The binder covered a patch on a putative ATP-binding protein from Microbacteriaceae, where the exposed edge of a β-strand ran beside a helix. The binder itself was an 87-residue minibinder. All structures and effects described here came from computation rather than experiment.

Target sequence: MEIRIGIEHSAREITFESNQSAAEIETLLTDAFKSGVARFVDDRERVFLVNAEKITFLEIGEETQRRIGFVA

Starting binder: NDNDDPNVVEVPEVLDAKFVLEGDTLAVWIPSRRVKERIREIVKEKGVMAIIMPAPGGWYKIAIYSKSRRMLRLVRDLIIQAVRLLQ

The predicted pose of the binder on its target:
């Protein structure tokens, strides 16, 4: 599942693939809103630490079916 | 005019959209990708946090968080304007 994170006053977006459900991501964000640090883990187990005060949006991508493209 | 719930604001003539304001959260349902993308811009500009999720039937559910009810109302009004312009 693709995750896109917008950063306050920045054109930068953080993008990664996640194995977590939408509900798990929502809980992670609401907890981070309280603690100040959002800790994300992608599908390759890479860790991203983001200042929760800087996050403006987290978008959960639509179905992964459009990612079925093959490179010959 | 039979929807007088202060936590629910609908504008049926010009919007396919639903808005629910409860506590620190503004929930928005809209069937437009263009409006969803405008909402991302709005939340970045205002410095509020939003979670954007796809929903069945080509809709999007967006939860926007702020401890300021005034900020949530401002964001809601900006989104209403976006729906009118981009629908």
């Amino acid at each position: 599942m693709e995750i896109r994170i917008g950063i306050e006053h920045s054109a930068r977006e953080i993008t990664f693939e996640s194995n977590q459900s939408a509900a798990e991501i929502e809980t992670l964000l609401t907890d981070a809103f309280k603690s100040g640090v959002a800790r994300f883990v992608d599908d390759r187990e890479r860790v991203f630490l983001v200042n929760a005060e800087k996050i403006t949006f987290l978008e959960i991508g639509e179905e992964t079916q459009r990612r079925i493209g093959f490179v010959a | 005019n039979d929807n007088d719930d202060p936590n629910v604001v609908e504008v049926p003539e010009v919007l396919d959209a639903k808005f629910v304001l409860e506590g620190d959260t503004l929930a928005v349902w809209i069937p437009s990708r263009r409006v969803k993308e405008r909402i991302r811009e709005i939340v970045k500009e205002k410095g509020v946090m939003a979670i954007i999720m796809p929903a069945p039937g080509g809709w999007y559910k967006i939860a926007i968080y702020s401890k300021s009810r005034r900020m949530l109302r401002l964001v809601r009004d900006l989104i209403i304007q976006a729906v009118r312009l981009l629908q």

In the starting model, A50 and I52 of the binder's third strand formed backbone hydrogen bonds with target T56, L58 and I60. On one side, K36 and R40 of the binder's first helix formed salt bridges with target E59. On the other, binder I51 and Y65 met the target helix.

When introduced into the starting binder, I52F had no appreciable effect on predicted binding. Phenylalanine kept the strand pairing and, like isoleucine, lay against target F57 and E59, although binder R40 and K44 lost contacts. The change was not kept.

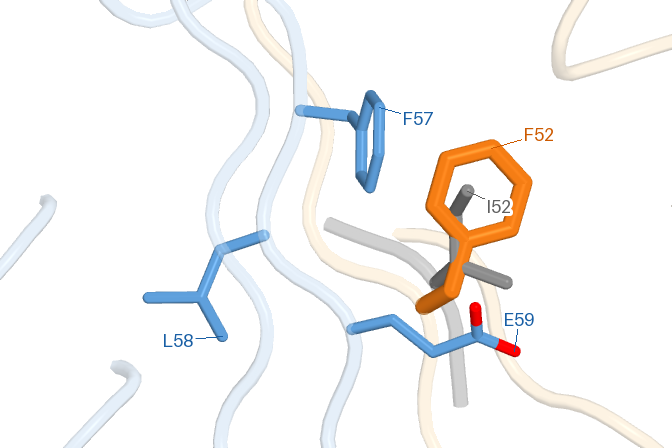
Binder I52F, with the old side chain gray, the new one orange, and target F57, L58 and E59 blue. These views use one predicted model apiece and draw its polar contacts as dashes; a bond that most other predictions lack is treated as absent in the text.

R33K/I51N left the modelled hold on the target about as it was. Binder position 33, in the first helix, made no lasting contact in either form. Asparagine at 51 still touched target L29 but no longer E26, and binder Y65 parted from target T30. The starting design stayed.

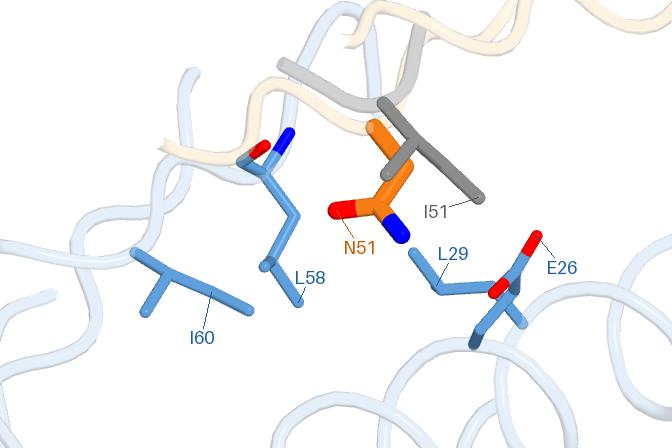
Binder I51N near target E26, L29, L58 and I60.

I52K seemed unfavorable to predicted binding and was dropped. The complex could not be modelled reliably, so no contacts showed why lysine fared worse than isoleucine beside target F57 and E59.

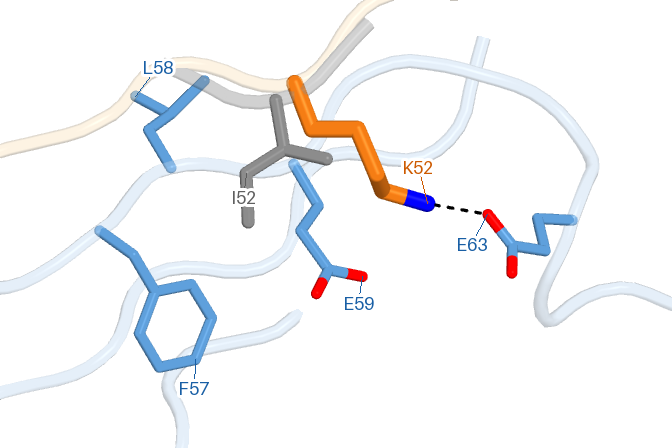
Binder I52K near target F57, L58, E59 and E63.

With I51L, the complex was expected to form far more readily. Leucine kept the contacts with target E26 and L29 and also reached L58. The two side chains are isomers, so shape probably mattered: branching farther from the backbone may have suited the space between the target's helix and strand. This became the best design so far.

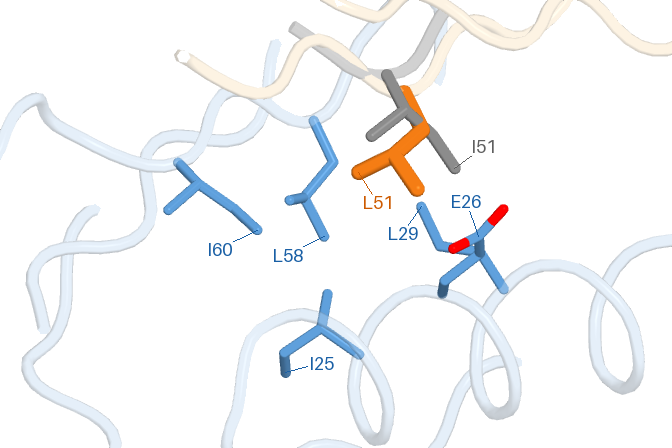
Binder I51L among target I25, E26, L29, L58 and I60.

The predicted consequence of R40K was preserved binding. Like arginine, lysine lay against target F57 and formed a salt bridge with E59, while remaining near the positive charge of target R4. Arginine stayed after this step.

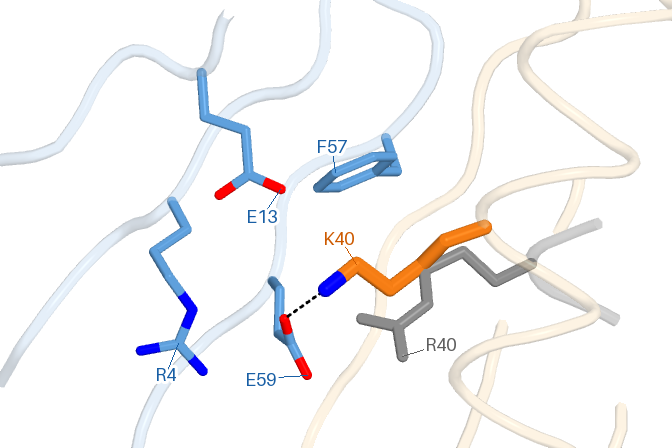
Binder R40K near target R4, E13, F57 and E59.

P54S/Y65F amounted to a downgrade in computed binding and was discarded. Proline in the third strand had rested on target I60 and E62, which serine only grazed. In the fourth strand, phenylalanine kept target F33 but, lacking tyrosine's hydroxyl, lost the hydrogen bond to T30. Either loss could have been responsible.

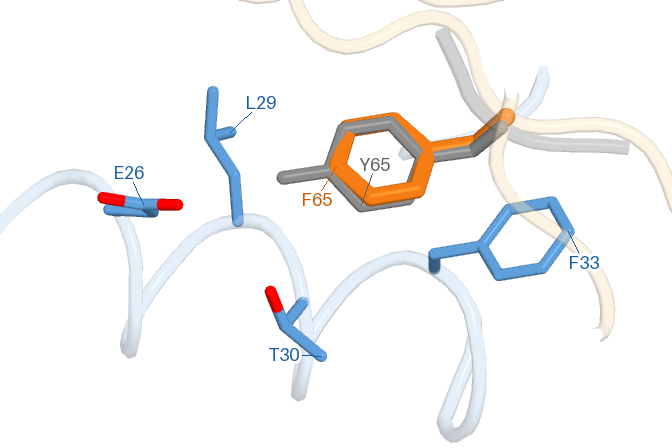
Binder Y65F near target E26, L29, T30 and F33.

Introduced together, M53Y/Y65W made little difference to predicted binding. Tyrosine at 53 added target A22 to methionine's contact with I60. Tryptophan gave up the hydrogen bond to target T30 but spread across E26, L29, T30 and F33. Wider contact brought no net gain, and the pair was set aside.

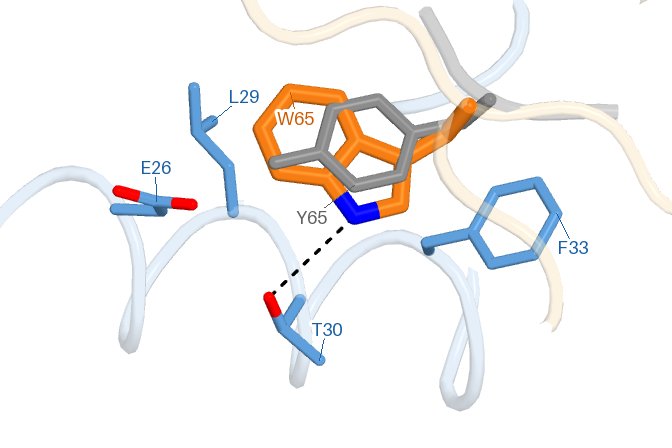
Binder Y65W near target E26, L29, T30 and F33.

D24L/R40F left the computed hold level with the best design so far and was not kept. Leucine touched target F33 from a binder loop, as aspartate had. Phenylalanine stayed on target F57, losing the salt bridge to E59 but also the like charge near R4, effects that may have offset each other.

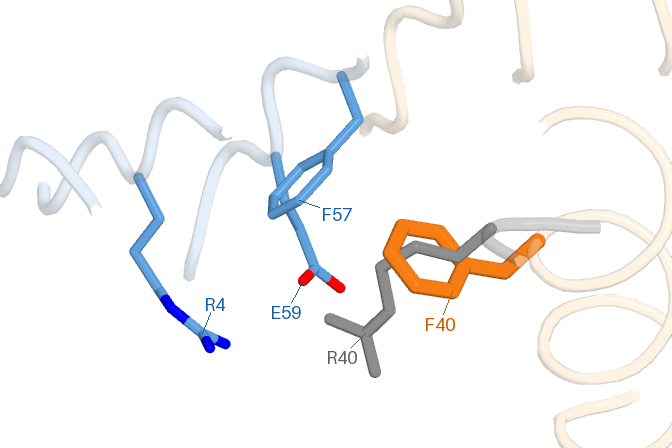
Binder R40F near target R4, F57 and E59.

Placed in the best design so far, M53F appeared strongly unfavorable to predicted binding and was rejected. The ring reached target A22 and I60, just as tyrosine had, so local contacts did not explain the drop. Elsewhere, binder D24 and K67 lost target F33, and binder Y60 lost its hydrogen bond to target E62.

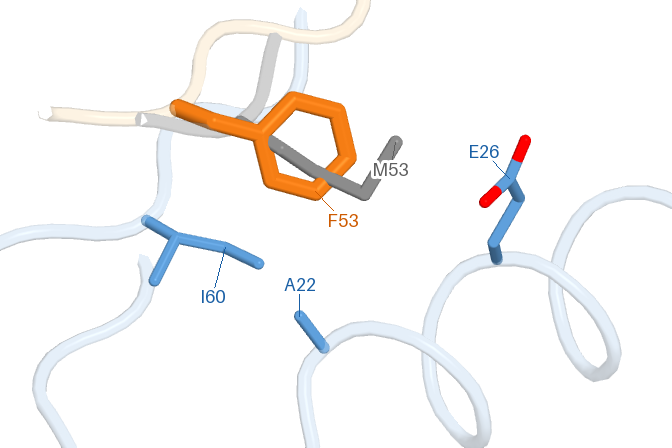
Binder M53F near target A22, E26 and I60.

After K36S/R40N, the complex was predicted to form far less readily, and no dependable arrangement emerged. Short, neutral side chains replaced both salt-bridge partners of target E59. Since the charge at 40 had been dispensable earlier, losing K36, or both charges together, was the likelier cause. Neither change was kept.

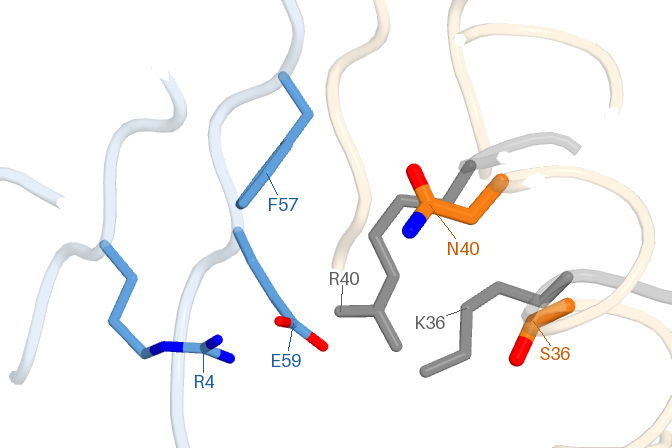
Binder K36S/R40N near target R4, F57 and E59.

The computed consequence of L51W/I52H was greatly weakened binding, and the pair was dropped. The binder's placement was too uncertain to read contacts from. Tryptophan may have been too bulky for leucine's place among target E26, L29 and L58, but its effect could not be separated from histidine's.

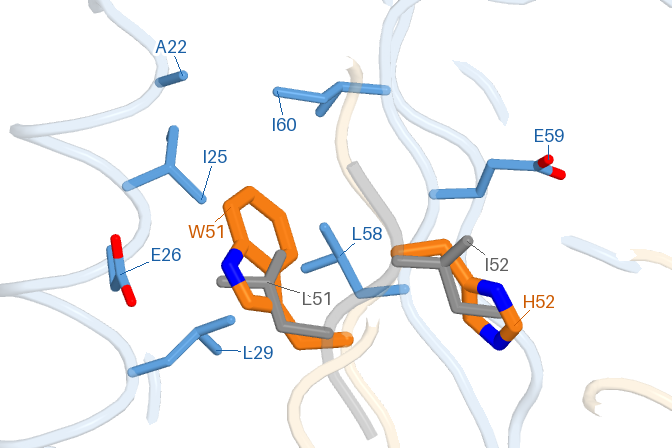
Binder L51W/I52H near target E26, L29, L58, E59 and I60.

K44T/P54Q counted as a downgrade to predicted binding and was not retained. Threonine in the first helix settled against target T56, which lysine had only brushed. Glutamine kept target E62 and made a backbone hydrogen bond with I60, but lost proline's packing there, a possible reason for the decline.

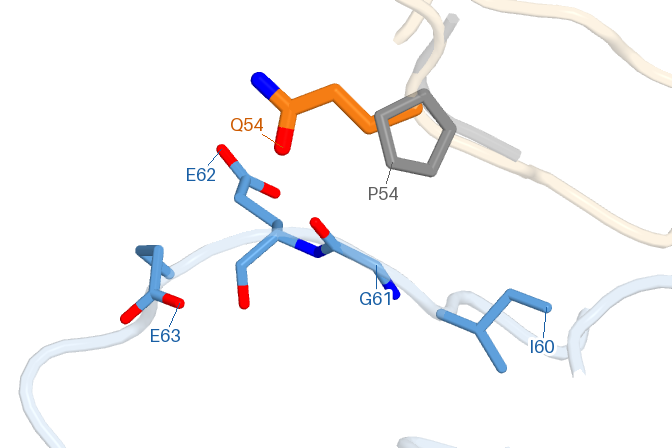
Binder P54Q near target I60, G61, E62 and E63.

Introduced alone, K36L impaired predicted binding. Lysine had formed a salt bridge with target E59, whereas leucine found no lasting partner. This step isolated position 36 and suggested that its positive charge mattered, and lysine remained.

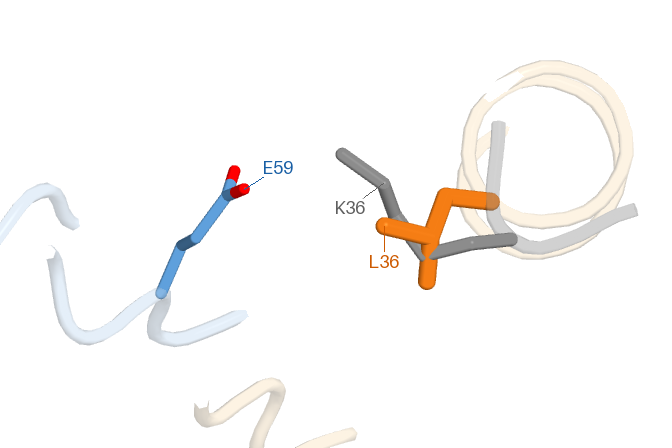
Binder K36L near target E59.

I52F/K61L left the modelled hold much looser, with no trustworthy structure, and was discarded. Leucine could not replace the salt bridge from K61, in the binder's fourth strand, to target E26. That loss was the likelier cause, although I52F had proved harmless only in the starting design.

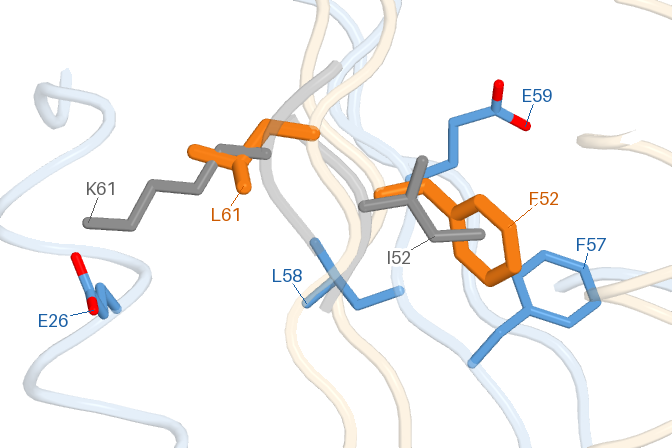
Binder I52F/K61L near target E26, F57, L58 and E59.

M49H/P54N seemed highly unfavorable to computed binding and was rejected. Methionine in the third strand had nestled against target L29, F33 and I55. Histidine kept F33, touched E53 and hydrogen-bonded to the I55 backbone, but lost L29, while asparagine merely skimmed proline's former site. Both changes probably sacrificed nonpolar packing.

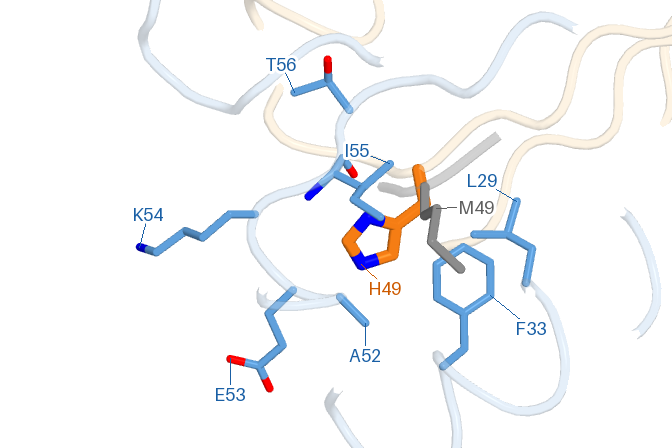
Binder M49H near target L29, F33, E53 and I55.

With D24H/I52R, the complex was expected to form about as readily as before, so the pair was not kept. Histidine made only glancing contact with target F33. Arginine preserved the strand pairing, lay on target F57 and added a salt bridge to E59. Positive charge at 52 was therefore tolerable here, despite the earlier lysine result.

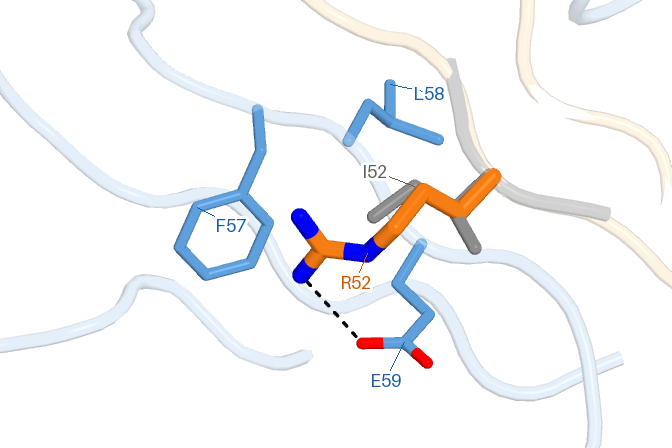
Binder I52R near target F57, L58 and E59.

When introduced into the fourth strand, K61R/A63L improved predicted binding. Arginine maintained the salt bridge with target E26, and leucine packed against that same residue, where alanine had made no lasting contact. Filling this gap plausibly helped, though neither change was tested alone. Both were carried forward.

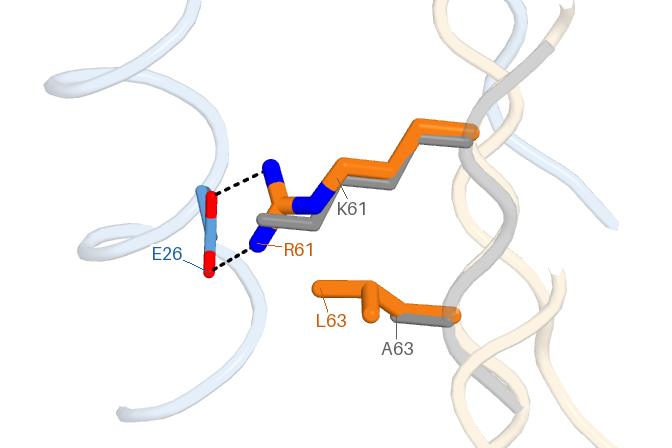
Binder K61R/A63L near target E26.

R40K/Y65W left the predicted hold tighter than that of the best design so far, and both changes were kept. Lysine retained target F57 and E59 and no longer sat close to R4. Tryptophan traded the hydrogen bond to target T30 for packing that took in L29 as well as T30 and F33. Each change had appeared in an earlier neutral step, so the gain may have depended on their combination or on the new residues at 61 and 63.

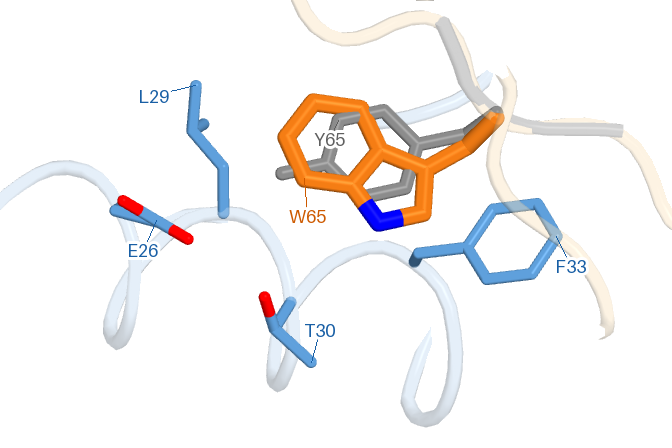
Binder Y65W beside target E26, L29, T30 and F33.

The best design overall carried R40K/I51L/K61R/A63L/Y65W. Its interface was modelled with confidence, and its predicted binding was far better than that of the start.

Final sequence: NDNDDPNVVEVPEVLDAKFVLEGDTLAVWIPSRRVKERIKEIVKEKGVMALIMPAPGGWYRILIWSKSRRMLRLVRDLIIQAVRLLQ

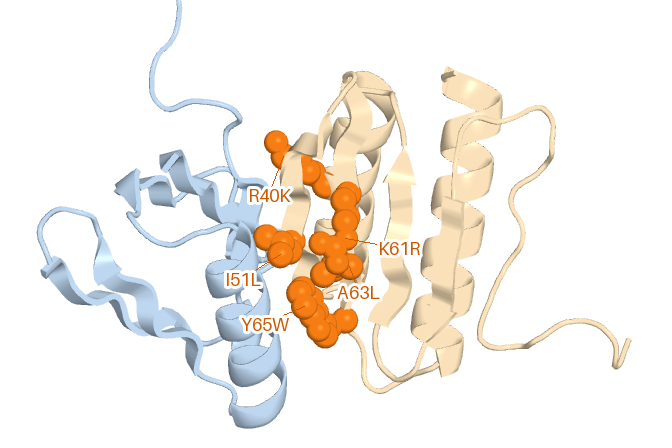
The whole final complex, with the target pale blue, the binder pale orange and side chains that differ from the start as orange spheres.

Taken together, the predictions favored a binder strand paired with the target's edge through the backbone of positions 50 and 52, with well-fitted nonpolar side chains around it. Leucine at 51, between the target's helix and strand, gave the clearest single gain. The favored design also placed methionine at 49, proline at 54, leucine at 63 and a large aromatic ring at 65 against the target. Positive side chains answered its glutamates: binder 36 and the more tolerant 40 faced target E59, and binder 61 faced target E26.

The predictions disfavored variants that removed the charge at binder 36 or 61, or put polar residues at 49 and 54, although among these only K36L was tested alone. They also argued against I52K, M53F and L51W/I52H. Extra bulk or extra contacts alone did not guarantee better predicted binding.